# Substitutions in a nanobody against a Haladaptatus DUF7344 protein

The target is a DUF7344 domain-containing protein from Haladaptatus, possibly just one domain of it.

Target sequence: MFGRLFGRQPVSSPIHLSRDELFNLCRVERRRHAITIMADVEDVIPMRTLVDEVTSREFGPDWTTNQRTTVYTTFYQQHVSILDDADVLSAPDGPSGSLYPEANAEPLAELLSFIETISD

Starting nanobody, numbered sequentially along the chain: QVQLVESGGGSVQPGESLRLSCQASGRSISNFFLAWYRQAPGKQRELVARIDPLGGATYGDSAWGRFTISRDNTRNTVYLQMTSLNVEDTAVYYCNGIDIDNDDSPEAVEYWGRGTQVTVSS

Folding the sequences together gives this model.
Amino acid sequence: MFGRLFGRQPVSSPIHLSRDELFNLCRVERRRHAITIMADVEDVIPMRTLVDEVTSREFGPDWTTNQRTTVYTTFYQQHVSILDDADVLSAPDGPSGSLYPEANAEPLAELLSFIETISD
Amino acid sequence: QVQLVESGGGSVQPGESLRLSCQASGRSISNFFLAWYRQAPGKQRELVARIDPLGGATYGDSAWGRFTISRDNTRNTVYLQMTSLNVEDTAVYYCNGIDIDNDDSPEAVEYWGRGTQVTVSS
Repeated sequence: MFGRLFGRQPVSSPIHLSRDELFNLCRVERRRHAITIMADVEDVIPMRTLVDEVTSREFGPDWTTNQRTTVYTTFYQQHVSILDDADVLSAPDGPSGSLYPEANAEPLAELLSFIETISD
Repeated sequence: QVQLVESGGGSVQPGESLRLSCQASGRSISNFFLAWYRQAPGKQRELVARIDPLGGATYGDSAWGRFTISRDNTRNTVYLQMTSLNVEDTAVYYCNGIDIDNDDSPEAVEYWGRGTQVTVSS
């Protein structure tokens, strides 16, 4: 037991979501990518920049305009709102503007990193 | 330079139908989010309908069940088909476009038309 925690820090704060909300949020790959990206944003990221990075993670560096447009559309219509409701990001100027990281981004990214470690 | 030009407005009687058109120039609308907004005198501008680049449409409360947004990328045009019009639909209707594929900007670029008047009078 003790050796498993040595050299690793636990999640520093509780994630303020119910278990059902947590699982619904994290079941979608595009939302998982967005969470990990938002956890590394210090201040602000444009919506287009978030989408370009998600597209690159999903489709590789040679993604097409059609792939990017599809990802952008899903974020505009659905994912930004869901991530905002989950306190991962905020979009005060609407989903086509600037996005700001919020309180759940870092602890969720830590959880997702741990899941990747054990889910081979 | 991108321009959005609305047409098809006019005066109609309650219960009648009207079709608005918005033609874009300067860039293809293939990757635009396109929308119709309206503003009645003394009121704030409100969303009527939006259509995404993949053809998915969403509607504001005022349009529910009566209006249909559509797009024709080959004609560079977005449409608003309005049916069962009533006097509360009297407003200036504005075309809006959000270009998500502009290489010169890290953010999406928003364009507005000058508007077209719709008047529904008994």

All structures and binding effects described here come from computer modelling, not from measurement.

## CDR3 beside the target's tyrosines

The first mutant, Ile98Asn, comes out behind the starting design in the prediction. The binder's Ile98, in CDR3, only grazes target Tyr76 and Ser96, yet with asparagine in its place the model cannot position the nanobody with confidence. Such light contacts do not explain the loss well. One possibility is that a polar amide is a poor replacement for a hydrophobic side chain next to the tyrosine ring. The starting design remains the running best.

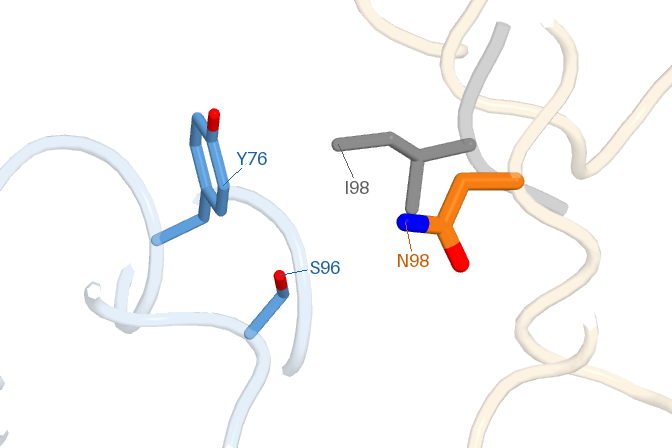
Ile98Asn beside target Tyr76 and Ser96, with the old side chain in gray, the new one in orange and the target's residues in blue. Dashes in these pictures mark polar contacts in a single prediction; the description keeps to bonds found in a majority of the models.

Ile100Pro also has lower predicted affinity and is set aside. Ile100, further along CDR3, rests against Thr69 and Tyr72 on a target helix, whereas the proline mutant has no reliable pose. Proline restricts the backbone and removes its amide hydrogen, so it may keep the loop from adopting the shape that fits here.

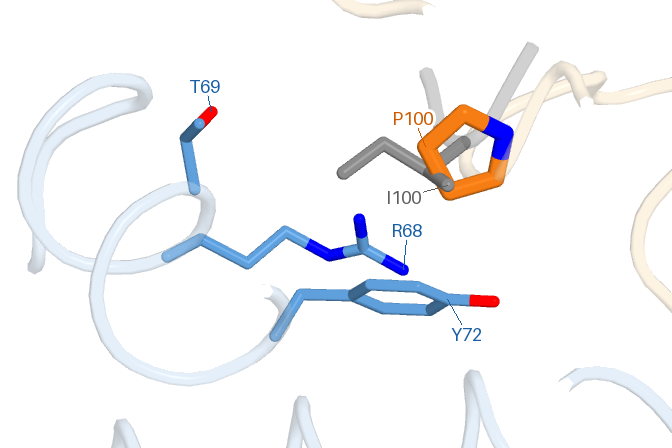
Ile100Pro with target Arg68, Thr69 and Tyr72.

## CDR2 and CDR1 against the threonine-rich helix

Pro53Tyr is expected to hurt binding. The binder's Pro53, in CDR2, lies against target Thr69, and once it becomes tyrosine the placement of the nanobody is uncertain. The compact proline ring probably both shapes the loop and provides a small nonpolar surface for the threonine. A long aromatic side chain would not reproduce either role.

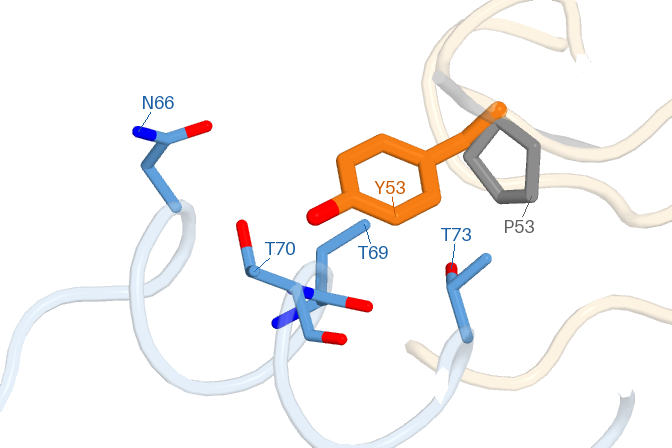
Pro53Tyr, laid onto the earlier design's pose, with target Asn66, Thr69, Thr70 and Thr73.

Pro53Gly, at the same position, is inferior by the score as well. Glycine has no side chain to take over the contact with target Thr69, and no dependable complex emerges. Because both a larger and a smaller residue lose ground, crowding alone is an unlikely explanation. What the two share is the loss of proline's ring and its constraint on the backbone. Pro53 stays.

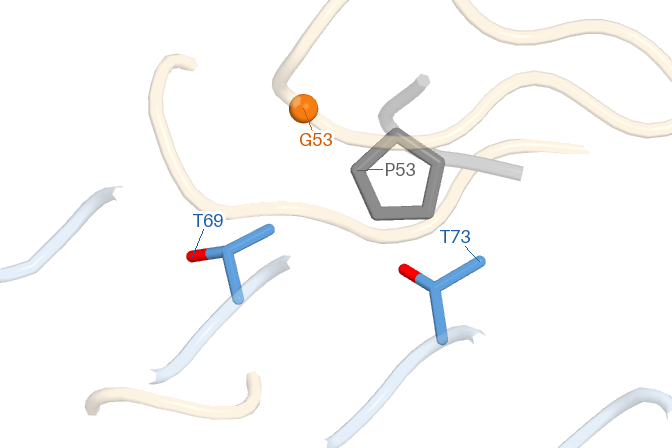
Pro53Gly with target Thr69 and Thr73.

Phe33Trp gives a predicted loss. In CDR1, the binder's Phe33 nestles against target Tyr72, Thr73 and Tyr76, which occupy neighbouring turns of the helix. Tryptophan keeps the aromatic character, but the model no longer settles on a binding arrangement. Its larger double ring may not fit a space that suits a single phenyl ring. The running best is still the starting design.

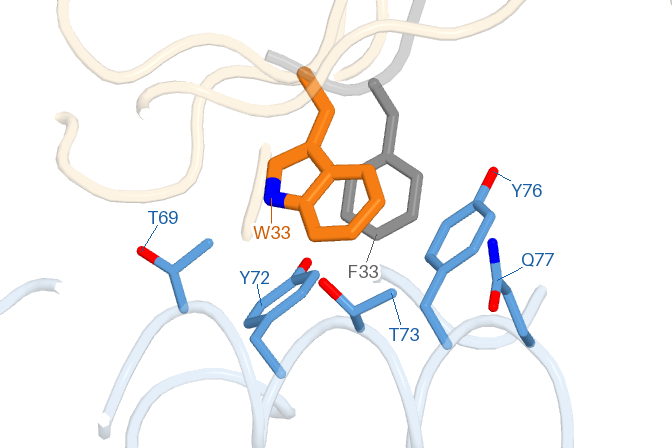
Phe33Trp with target Thr69, Tyr72, Thr73, Tyr76 and Gln77.

## CDR3 and CDR2, from the target's loops to its helices

With Glu107Tyr, predicted affinity is higher. The binder's Glu107, in CDR3, touches target Pro46 and forms a hydrogen bond with target Ser98, both in loops. Tyrosine loses that hydrogen bond in this model but lies across Pro46, Gly97 and Ser98 of the target.

Aromatic rings often stack well on proline, and they can get close to the backbone at glycine, where no side chain is in the way. The broader packing plausibly outweighs the lost polar contact, especially as glutamate had no salt bridge with the target. This mutant becomes the running best.

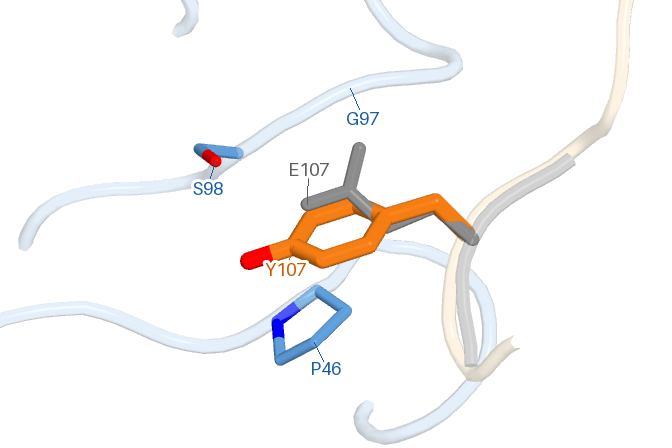
Glu107Tyr with target Pro46, Gly97 and Ser98.

Ile100Phe leaves predicted affinity about the same. In the running best, Ile100 sits against target Thr69 and Tyr72, and its backbone makes a hydrogen bond with target Arg68. Phenylalanine keeps the packing but not the hydrogen bond. Elsewhere in CDR3, Asp101 gains a salt bridge with target Arg48, and Ala108 comes to rest on target Ser96.

These changes may roughly cancel, which shows that new contacts do not guarantee a better prediction. Position 100 appears to have room for a larger hydrophobic group, so the earlier trouble with proline more likely concerns the backbone or its shorter reach. Isoleucine is retained.

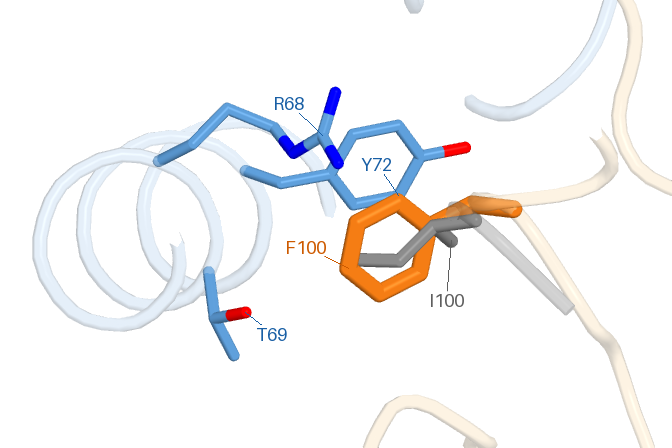
Ile100Phe with target Arg68, Thr69 and Tyr72.

Pro53Thr falls far behind the running best in the prediction. The proline's contact with target Thr69 gives way to a complex that the model cannot define with any confidence. Threonine is much closer to proline in size than tyrosine or glycine is, so this result strengthens the inference that CDR2 needs the ring itself. The substitution is dropped.

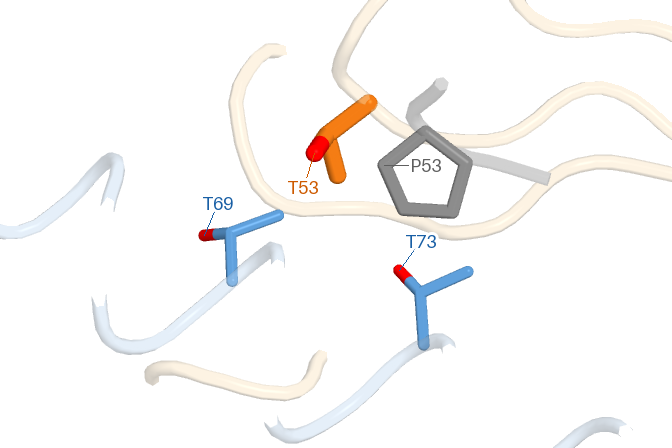
Pro53Thr with target Thr69 and Thr73.

For Asp52Phe, the predicted loss is large. The binder's Asp52, just before that proline in CDR2, sits against target Thr73 and forms a hydrogen bond with target Gln77. The phenylalanine mutant yields no trustworthy pose. A carboxylate is a good acceptor for a glutamine amide, while a phenyl ring cannot make an equivalent bond and takes up much more room. Asp52 is kept.

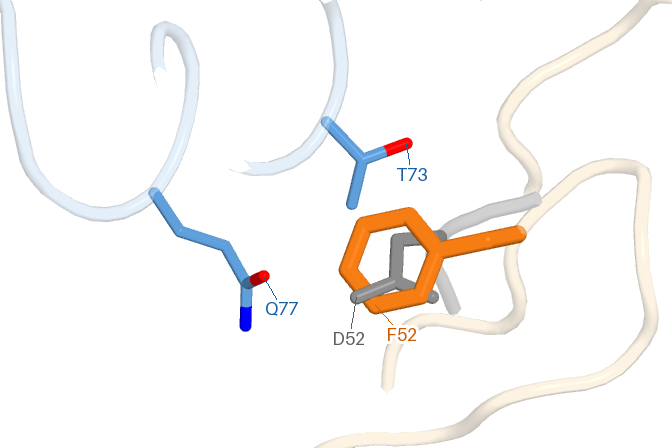
Asp52Phe with target Thr73 and Gln77.

Asn102Ala comes out ahead in the prediction. Asn102, in CDR3, forms a hydrogen bond with target Arg48 through its backbone, so alanine can make the same bond, and it does. Meanwhile the binder's neighbouring Asp101 gains a salt bridge with that arginine.

The asparagine side chain therefore seems dispensable, and trimming it may let the acidic loop settle more closely around Arg48. The salt bridge may not be the whole explanation, since it also appears with Ile100Phe without a net gain. The running best now carries Asn102Ala + Glu107Tyr.

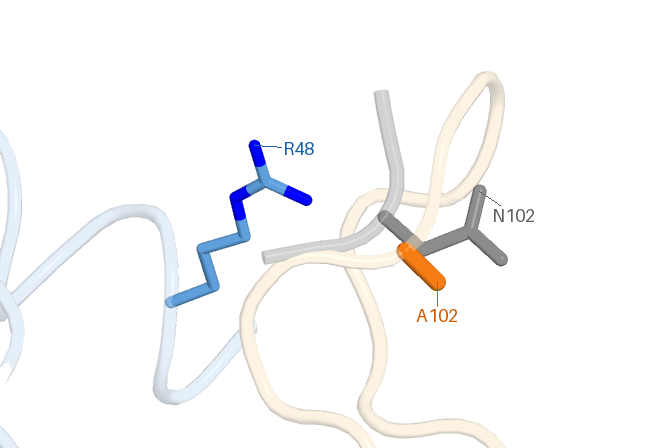
Asn102Ala with target Arg48.

## Around target Tyr76 and Gln77

Phe33Val is far inferior by the score. Where the binder's phenyl ring spans target Tyr72, Thr73 and Tyr76, valine offers only a short branched side chain, and the model loses confidence in the pose. Valine is hydrophobic and tryptophan is aromatic, yet neither can stand in for Phe33. The site seems to call for a particular size and shape, so phenylalanine remains.

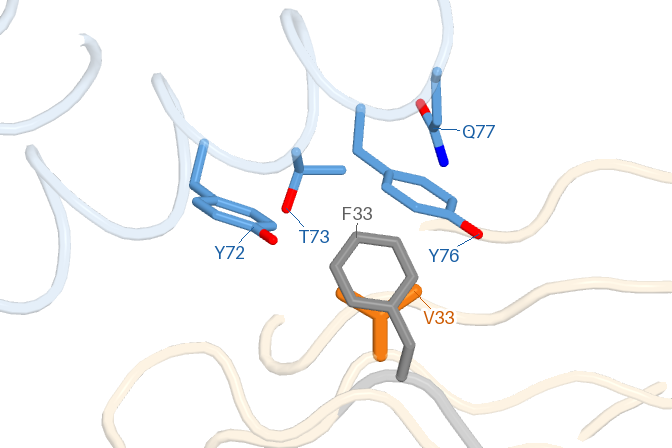
Phe33Val with target Tyr72, Thr73, Tyr76 and Gln77.

Predicted affinity is much lower for Asp52Leu. Leucine branches at the same carbon as aspartate and might be able to lie against target Thr73, but its methyl groups cannot accept a hydrogen bond from target Gln77. No convincing pose is found. That a roughly similar shape is not enough suggests that the polar end of the binder's Asp52 matters.

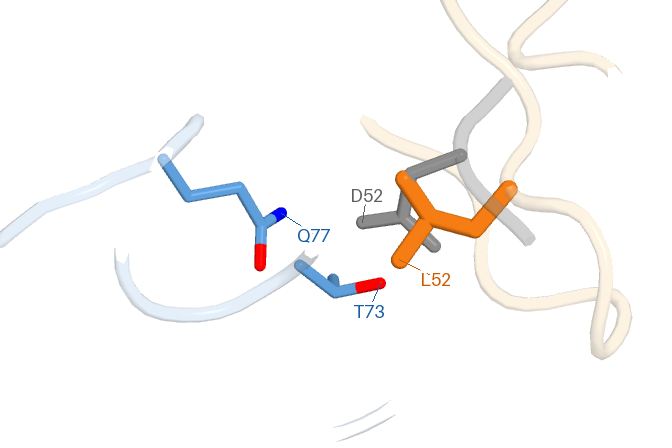
Asp52Leu with target Thr73 and Gln77.

Asp52Gly is likewise expected to hurt binding badly. Removing the side chain takes away the group that meets target Thr73 and Gln77, and the nanobody's placement is again unresolved. Glycine cannot be too bulky, so the simplest reading of all three substitutions is that the carboxylate is needed. It may serve by bonding to Gln77, by holding CDR2 in shape, or both. The running best keeps Asp52.

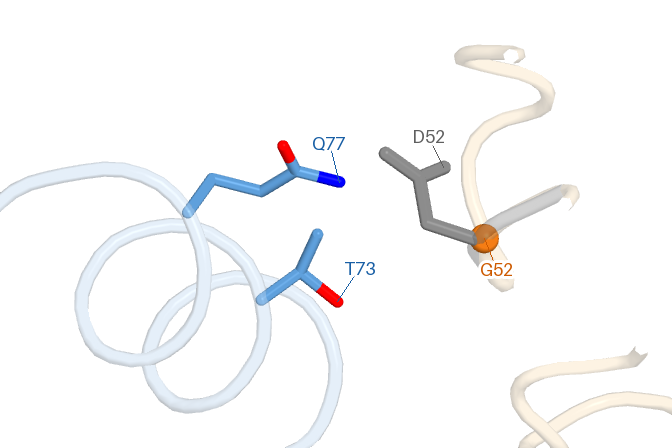
Asp52Gly, laid onto the earlier design's pose, with target Thr73 and Gln77.

Ile98Leu brings a predicted gain. In the running best, the binder's Ile98 merely brushes target Tyr76, whereas leucine packs properly against it. The two residues are isomers, but leucine branches one carbon further from the backbone, which probably puts its methyl groups within better reach of the ring.

Taken with the predicted loss for asparagine, this suggests that the position favors a hydrophobic side chain of the right shape. Leu98 joins Ala102 and Tyr107 in the running best.

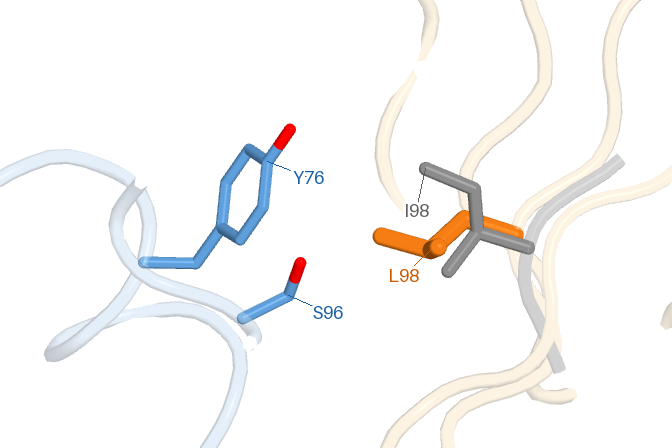
Ile98Leu with target Tyr76 and Ser96.

Arg50Lys is superior by the score. The binder's Arg50, in CDR2, lies against target Tyr76 in the starting design but only skims it in the running best. Lysine makes no consistent contact with the target at all, so the contacts do not account for the improvement. It keeps the positive charge on a slimmer side chain, which might leave neighbouring residues more room, though that is conjecture. The substitution is carried forward.

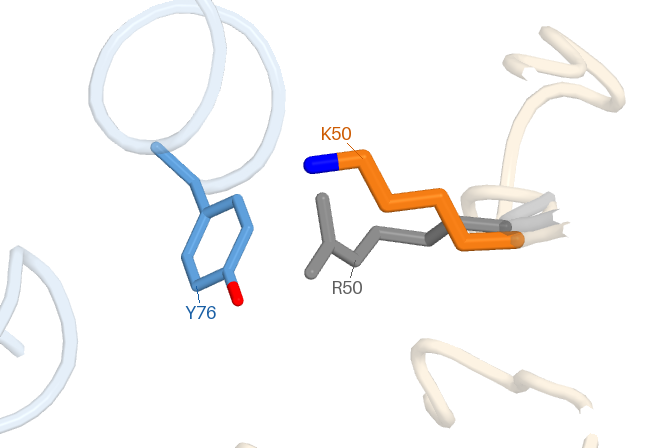
Arg50Lys with target Tyr76.

## The interface as a whole

The best design overall is Arg50Lys + Ile98Leu + Asn102Ala + Glu107Tyr. Its predicted affinity is much higher than that of the starting nanobody, although confidence in the modelled interface is only moderate.

Final sequence: QVQLVESGGGSVQPGESLRLSCQASGRSISNFFLAWYRQAPGKQRELVAKIDPLGGATYGDSAWGRFTISRDNTRNTVYLQMTSLNVEDTAVYYCNGLDIDADDSPYAVEYWGRGTQVTVSS

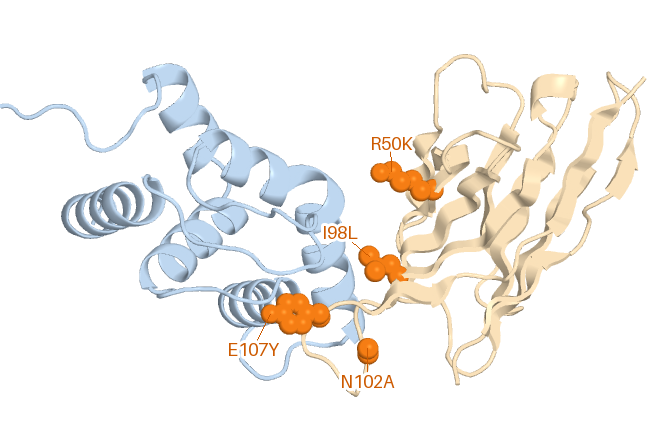
The whole final complex, with the target in pale blue, the binder in pale orange and the side chains that differ from the start as orange spheres.

Along the target helix running through Thr69 and Gln77, the predictions favor a closely fitted set of binder side chains. Phe33 supplies a single aromatic ring for target Tyr72, Thr73 and Tyr76. Asp52 offers a short polar partner to target Gln77, and Pro53 sets a compact ring against target Thr69. Binder Asn31 forms a hydrogen bond with Thr69, and binder Leu54 lies on target Thr70 and Thr73, but neither is tested by substitution.

In CDR3, the predictions favor leucine at 98 against target Tyr76, and accept isoleucine or phenylalanine at 100 against target Thr69 and Tyr72. The target's Arg48 and Arg68 pair with the binder's acidic Asp101. Arg48 also bonds to the binder's backbone at 102 and 105, and a small alanine is preferred to asparagine at 102. Tyrosine is favored at 107, where it covers target Pro46, Gly97 and Ser98 and, in the final model, also forms a hydrogen bond with Ser98. At binder position 50, lysine is preferred to arginine despite making no lasting contact.

The predictions argue against enlarging or shrinking the binder's Phe33, removing the carboxylate of Asp52, replacing Pro53, or placing asparagine at 98 or proline at 100. They favor preserving that close fit to the helix while refining the shape and packing of CDR3 around it.